# Editing a minibinder against peptidoglycan-associated lipoprotein

The target is a peptidoglycan-associated lipoprotein from an unclassified Elusimicrobiota bacterium. Its site combines strands, a neighboring helix and nearby loops, and the 64-residue binder lays two helices across it.

Target sequence: MISKIIRRRAGRTAALCLVFALGACTKAKLVKKPSADVQPAAQTETGWMDEPDIHNAQFAANPELRPVHFGFDRYYLDEAAREILRQNAEVIKKKPEWEVLVEGHCDERGTVQYNLALGQKRAQVTRKYYLMLGIPGDRIATISYGEENPVCREATDECWLKNRRAEAKIKTPLTRKASSTESMQQAAPQ

Starting binder: GLNERVQAENRELVKRVYRRELRRLKAEGASEEEFEALRAAFEPLFRLFGPSAEELEDIWREVR

Folding the sequences together gives this model.
């Protein structure tokens, strides 16, 4: 009985020693305290997380524009993602007045600064694909939210997949009253 | 145009996240080495998203 425990300990110690290279683990935990931070169950603290404008309020989701999802630590568009972007582009092309914001998002794993950069890469690769599909570059921009705007907060593979995404939001120019005049100006696209 | 407007908002988000992380380290009594590591980790983000080293320094002084 005791000898089995000793064998187990030796093998685990070797593997854990590599992970133990996190000797700054206690200090790194201080830098990476994300779990407690993403626990907004404290209903009273929503103010400081949402107070300014983490979401671009001028751009809104549109149900015809579907998000694309990414593998862990990746920003590659697979064939399923590219098909979704082709379908989204057909909708966007019918609305030449739309401004499009491509948001990049990450799950909570990793540092917040790492995920801000990864979110930007996801947004940029998605924008690049929209440009290839014919969306004019002056109508489409990118933003990264990193891990700051999750769609779910559980520490599960399902939730993490939902968060590893790029999504398009739209803003219509407030050209007031459906500006028939602008339509006439646009009707000279020779 | 649109990119410029959005970049300003992304820059403000990055600054806000930096300020939050510095405040967390301060509240937890982090070492000077931990503060310097966080600052170093954010400098490339400011180059990516546009604000200057002066803006990082201003936030640093505000929190410290």
């Amino acid at each position: 009985m005791i000898s089995k425990i000793i064998r187990r300990r030796a093998g685990r110690t070797a593997a854990l020693c590599l992970v133990f290279a996190l000797g700054a683990c206690t200090k790194a935990k201080l830098v990476k305290k994300p779990s407690a931070d993403v626990q907004p169950a404290a209903q009273t603290e929503t103010g400081w997380m949402d107070e300014p404008d983490i979401h671009n309020a001028q751009f809104a989701a549109n149900p015809e524009l579907r998000p694309v999802h990414f593998g862990f630590d990746r920003y590659y568009l697979d064939e399923a993602a590219r098909e979704i972007l082709r379908q989204n582009a057909e909708v966007i092309k019918k609305k030449p007045e739309w401004e499009v914001l491509v948001e990049g998002h990450c799950d909570e794993r990793g540092t917040v600064q790492y995920n801000l950069a990864l979110g930007q890469k996801r947004a940029q690769v998605t924008r690049k694909y929209y440009l290839m599909l014919g969306i004019p570059g002056d109508r489409i921009a990118t933003i990264s939210y990193g891990e700051e705007n999750p769609v779910c907060r559980e520490a599960t593979d399902e939730c993490w997949l939902k968060n590893r995404r790029a999504e398009a939001k739209i803003k219509t120019p407030l050209t007031r009253k459906a500006s028939s005049t602008e339509s006439m100006q646009q009707a000279a696209p020779q | 145009g649109l990119n410029e407007r959005v970049q300003a908002e992304n820059r403000e988000l990055v600054k806000r996240v930096y300020r939050r992380e510095l405040r967390r380290l301060k509240a937890e009594g982090a070492s000077e080495e931990e503060f310097e590591a966080l600052r170093a980790a954010f400098e490339p983000l400011f180059r990516l998203f546009g604000p200057s080293a002066e803006e990082l320094e201003d936030i640093w002084r505000e929190v410290r």

All structures and outcomes here are computed, and none has been confirmed by experiment. Each variant edits the reference, meaning the best binder so far, and is compared with it.

## L13F + R20L

This pair is strongly disfavored by the calculation. In the binder's first helix, Leu13 rests against target Tyr145, whereas Phe13 meets target Leu116. Leu20 cannot keep the arginine's salt bridge to target Glu148. The binder shifts, and its Asn10 loses a hydrogen bond to the target's Ser144 backbone. Either edit could be responsible.

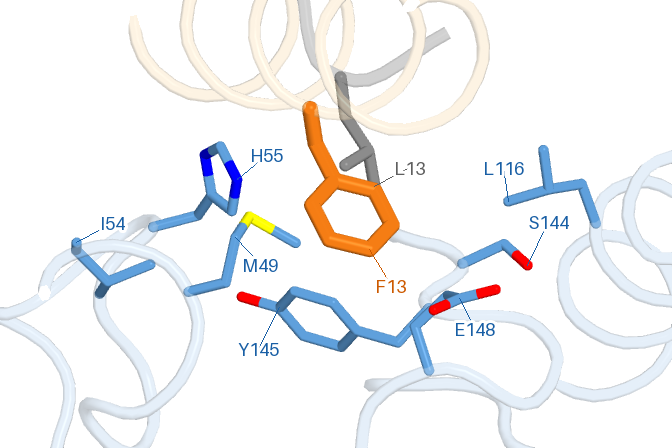
L13F near target Leu116 and Tyr145, with the old side chain in gray, the new one in orange and target residues in blue. Only one of the repeated predictions is pictured each time, with dashes for its possible hydrogen bonds; the text goes by what most predictions agree on, which may be fewer bonds.

## L2F + E34Y

The calculation strongly disfavors this variant. Binder Leu2 nestles among target Glu99, Arg139, Ile140 and Ala141. Phe2 also reaches target Phe59 and Val100, but the binder moves, perhaps to accommodate the ring. Tyr34, in the second helix, only grazes the target. Extra contacts need not mean a better fit.

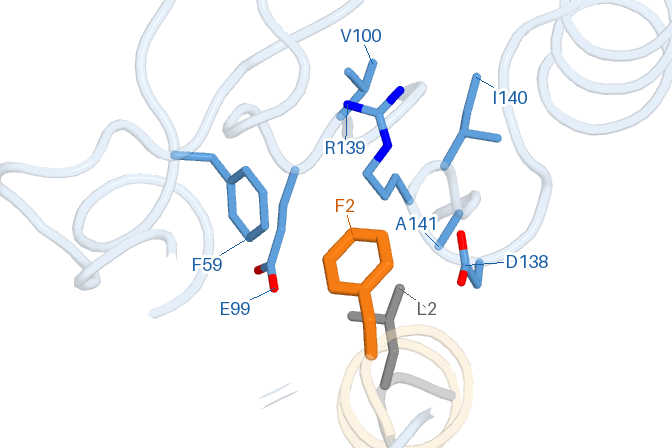
L2F among target Phe59, Glu99, Arg139 and Ala141.

## L25I + E34K

These edits make little difference to the calculation, so the reference stays. Neither binder position holds a lasting contact with the target before or after, which may explain why even a charge reversal is tolerated.

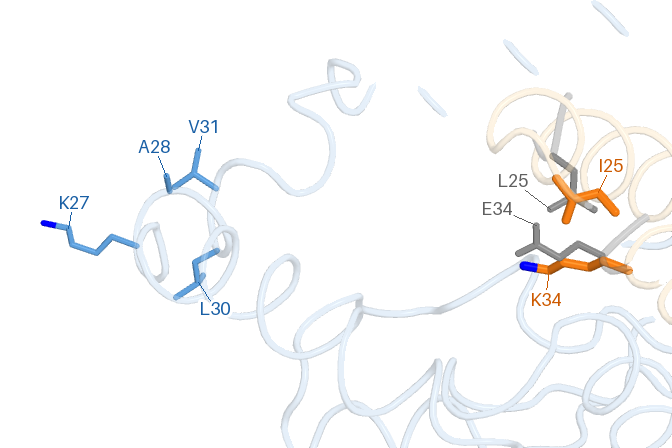
L25I and E34K with target Lys27, Ala28, Leu30 and Val31.

## V6P + L13F

Together, these edits are heavily disfavored. Binder Val6 covers a hydrophobic patch of target Leu101, Ala141 and Ile143, and Pro6 gives up Ile143 as the binder shifts. Proline also lacks the amide hydrogen that a helix uses for bonding, so it may distort the backbone. Binder Phe13 keeps target Tyr145 this time and adds Leu116 and Glu148. The two effects cannot be separated.

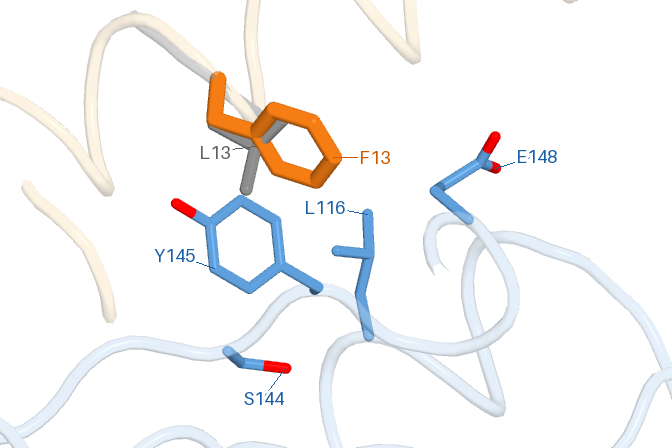
L13F near target Leu116, Tyr145 and Glu148, with the old binder overlaid on the new pose.

## L38T + F49T

The calculation disfavors this pair. In the binder's second helix, Phe49 lies against target Gln120 and Ser144, while Leu38 brushes target Gln113. Neither threonine maintains a contact, and the repositioned binder loses its bond to the target's Ser144 backbone. A small polar residue probably cannot replace the ring's reach, though threonine may also destabilize the helix.

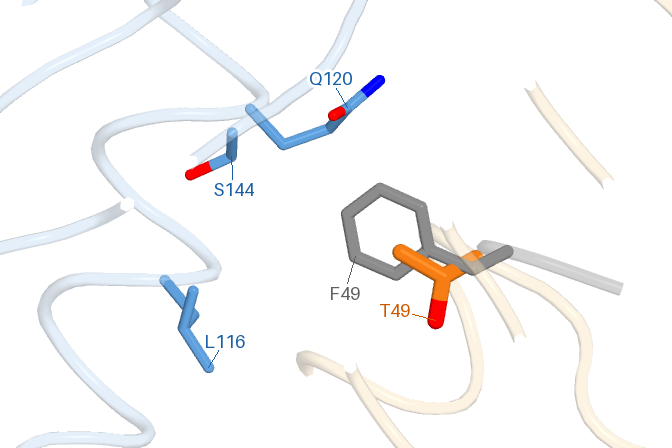
F49T beside target Leu116, Gln120 and Ser144.

## V17Q + F42H

This variant is also disfavored. Binder Val17 fits against target Val112, Leu116 and Glu148, but Gln17 leaves that partly hydrophobic patch, which may suit a polar amide poorly. His42 keeps the phenylalanine's contact with target Gln113. The binder slides, gaining hydrogen bonds near its N-terminus while losing contacts along target Ile143, Ser144 and Tyr145.

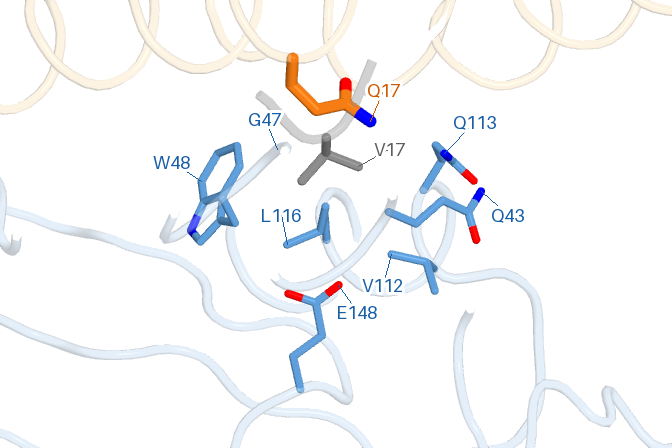
V17Q with target Val112, Gln113, Leu116 and Glu148.

## E34D

The calculation is essentially indifferent to E34D, and it is not kept. The side chain shortens with the same charge, and neither version engages the target steadily.

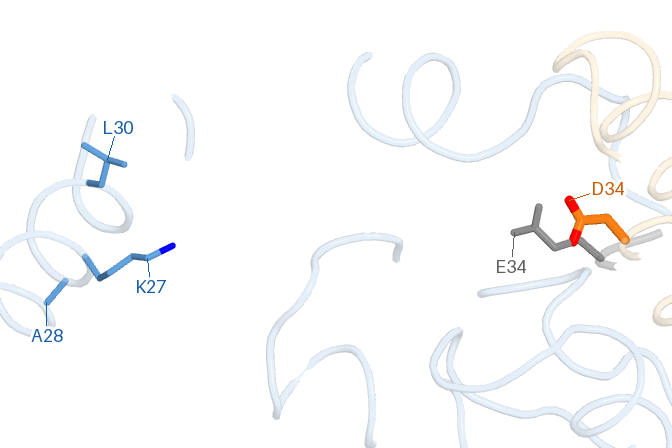
E34D with target Lys27, Ala28 and Leu30.

## L2A

On its own, L2A is disfavored by the calculation. Alanine abandons the leucine's packing and only skims target Glu99 and Lys171. The binder moves, and its Arg5 loses a salt bridge to target Glu99. Leucine's bulk therefore seems to anchor this end of the helix.

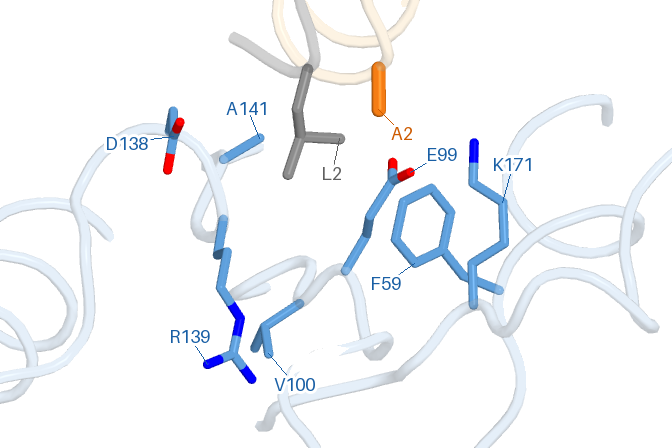
L2A near target Glu99, Arg139, Ala141 and Lys171.

## L13Y

The calculation disfavors L13Y. Binder Tyr13 trades target Tyr145 for Leu116. New hydrogen bonds form to target Thr142, but the bond to its Ser144 backbone disappears, and binder Val17 parts from target Val112 and Glu148. Together with the Phe13 variants, this suggests that an aromatic ring is too bulky here.

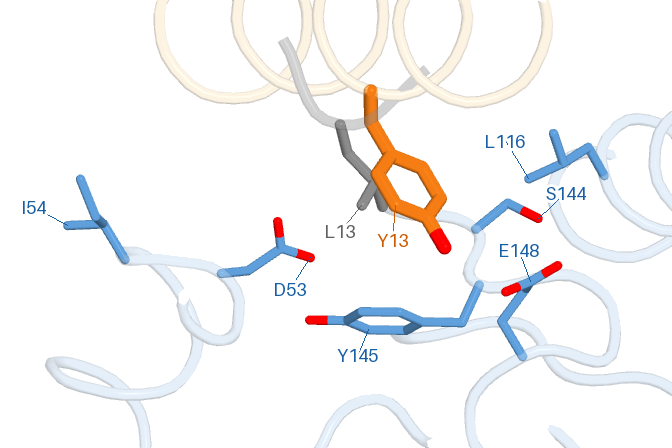
L13Y among target Ile54, Leu116, Tyr145 and Glu148.

## E28I + F42T

This combination comes out disfavored. Binder position 28 has no stable target contact in either form. Phe42 leans on target Gln113, which the shorter Thr42 scarcely reaches, so lost packing is the likelier cause, although it is not isolated.

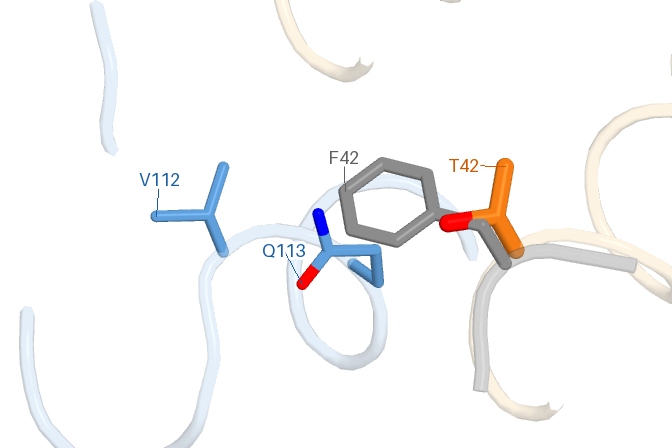
F42T beside target Val112 and Gln113.

## E9Q + L45A

The calculation favors this variant, which becomes the reference. Locally, contact decreases. Binder Glu9 hydrogen-bonds to target Asn56, whereas Gln9 only brushes it, and Ala45 gives up most of the leucine's packing against target Gln113, Leu116 and Ala117. Binder Arg5 also loses its salt bridge.

However, binder Asn3 and Gln7 gain hydrogen bonds to the target's Thr142 backbone, and Gln7 also bonds to target Gln120. These may outweigh the losses, but neither edit can take the credit alone.

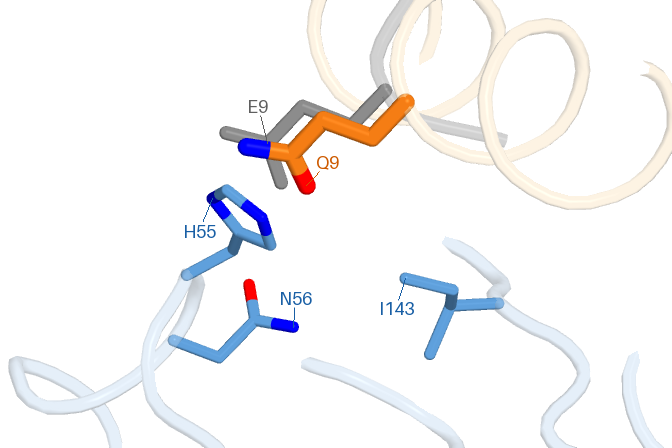
E9Q near target His55, Asn56 and Ile143.

## L2M + A37L

Against the new reference, this pair is strongly disfavored. Binder Met2 reaches target Phe59 and Val100 but releases Ile140, and the shifted binder loses its Asn3 bond to target Thr142. Binder position 37 stays out of steady contact. Every replacement of Leu2 so far accompanies a setback, suggesting that its branched shape matters as well as its hydrophobicity.

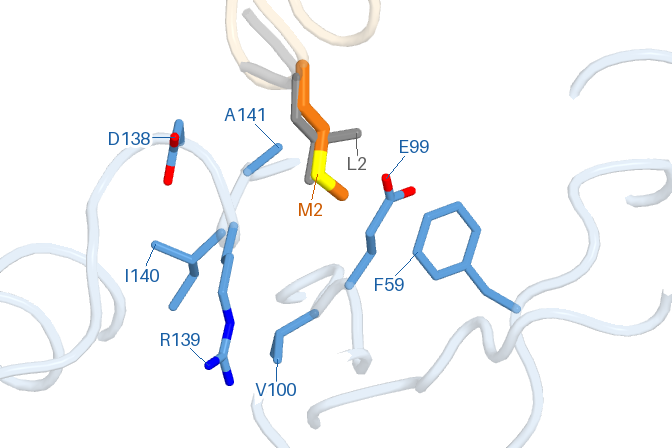
L2M among target Phe59, Glu99, Val100 and Ile140.

## N10Q + E36R

These edits are favored by the calculation and join the reference. Binder Asn10 hydrogen-bonds to target Gln120 and the backbone of Thr142 and Ser144. The longer Gln10 retains the Ser144 bond and lies along target Ile143 and Ser144.

As the binder resettles, its Asn3 and Gln7 give up bonds to target Thr142 and Gln120, respectively. Its Arg5 regains target Glu99, its Val17 regains target Glu148, and its Phe42 reaches target Val112. Binder position 36 makes no lasting contact, so Gln10 is the more plausible contributor, though it is not tested alone.

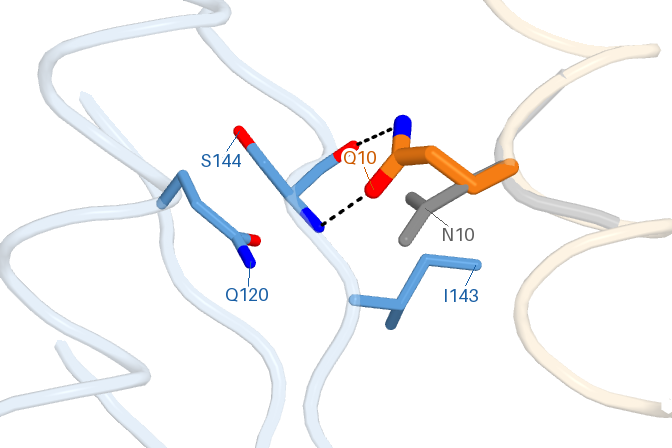
N10Q with target Gln120, Ile143 and Ser144, with the old binder overlaid on the new pose.

## R11K + R24W

The calculation has no clear preference here, and the reference is retained. Neither binder arginine holds the target steadily, nor does Lys11, and Trp24 merely grazes target Lys29 and Pro34. The pose changes, but the large ring apparently finds little to grip.

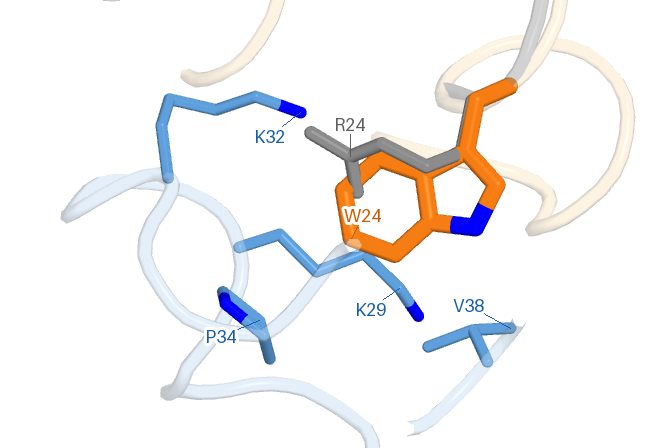
R24W near target Lys29 and Pro34, with the old binder overlaid on the new pose.

## N3S

N3S is roughly neutral in the calculation and is not carried forward. In this reference, binder Asn3 only brushes target Ala141. Serine drops that contact and the binder shifts, but there seems to be little to lose.

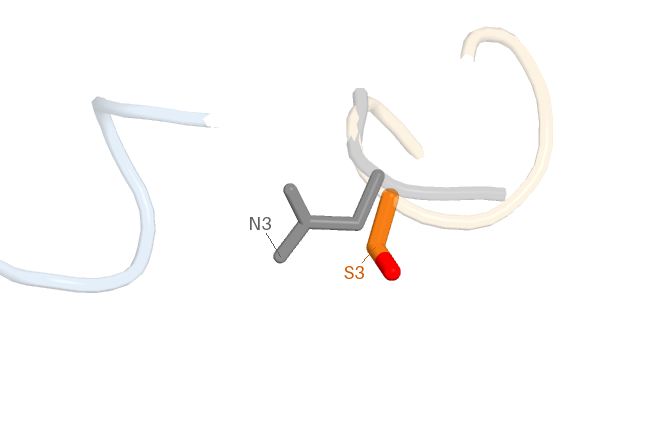
N3S with the old binder overlaid on the new pose and no target residue close enough to draw.

## P51L

P51L is favored by the calculation and enters the reference. Neither proline nor leucine at this binder loop position contacts the target steadily, so direct contacts do not explain the result. The binder repositions, with its Gln7 bonding to the target's Thr142 backbone and its Arg16 forming a salt bridge with target Glu51. Removing proline's backbone constraint may let the helices settle differently.

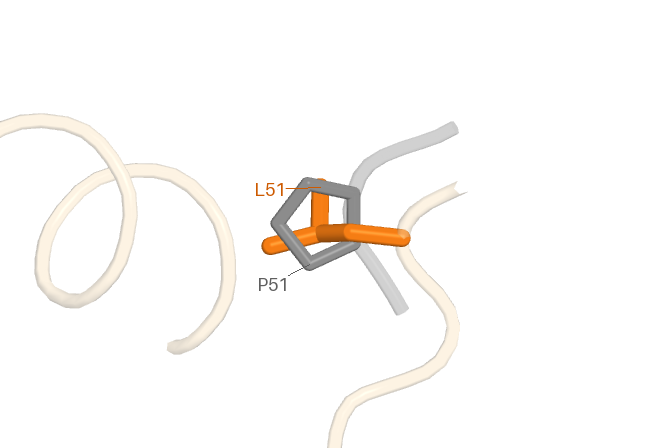
P51L with the old binder overlaid on the new pose and no target residue within drawing range.

## The design with E9Q + N10Q + E36R + L45A + P51L

This is the best design overall. The calculation strongly favors it over the start, and its interface is predicted with confidence.

Final binder: GLNERVQAQQRELVKRVYRRELRRLKAEGASEEEFRALRAAFEPAFRLFGLSAEELEDIWREVR

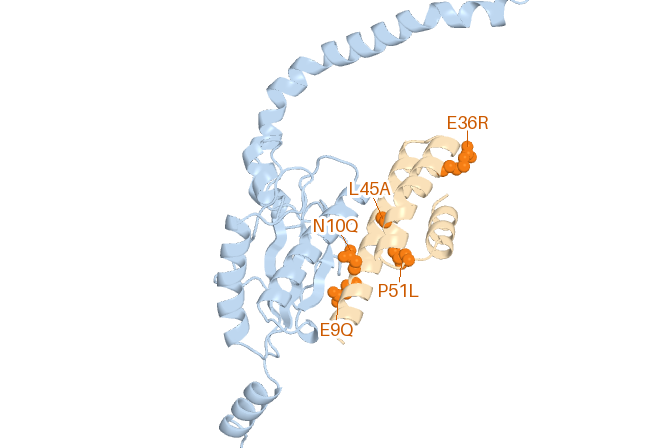
The whole final complex, with the target in pale blue, the binder in pale orange and side chains that differ from the start as orange spheres.

## What this target wants from a binder

The predictions favor a first helix with a branched aliphatic face: Leu2 and Val6 on the target's strands around Ala141, Leu13 against target Ile54 and Tyr145, and Val17 against target Val112 and Leu116.

Polar groups flank that face. The binder amides Gln7 and Gln10 bond to the target backbone at Thr142 and Ser144, and Gln9 bonds to target Asn56. Binder Arg5, Arg16 and Arg20 pair with target Glu99, Glu51 and Glu148, respectively.

On the second helix, the predictions favor keeping aromatic Phe42 and Phe49 against the target helix spanning Val112 to Gln120, while binder position 45 can be small. That evidence comes from paired edits. In the following binder loop, leucine is preferred to proline at 51.

The predictions argue against replacing binder Leu2 or placing an aromatic ring at 13. Less certainly, they also discourage proline at 6, losing the positive charge at 20, and polar replacements at 17, 42 and 49.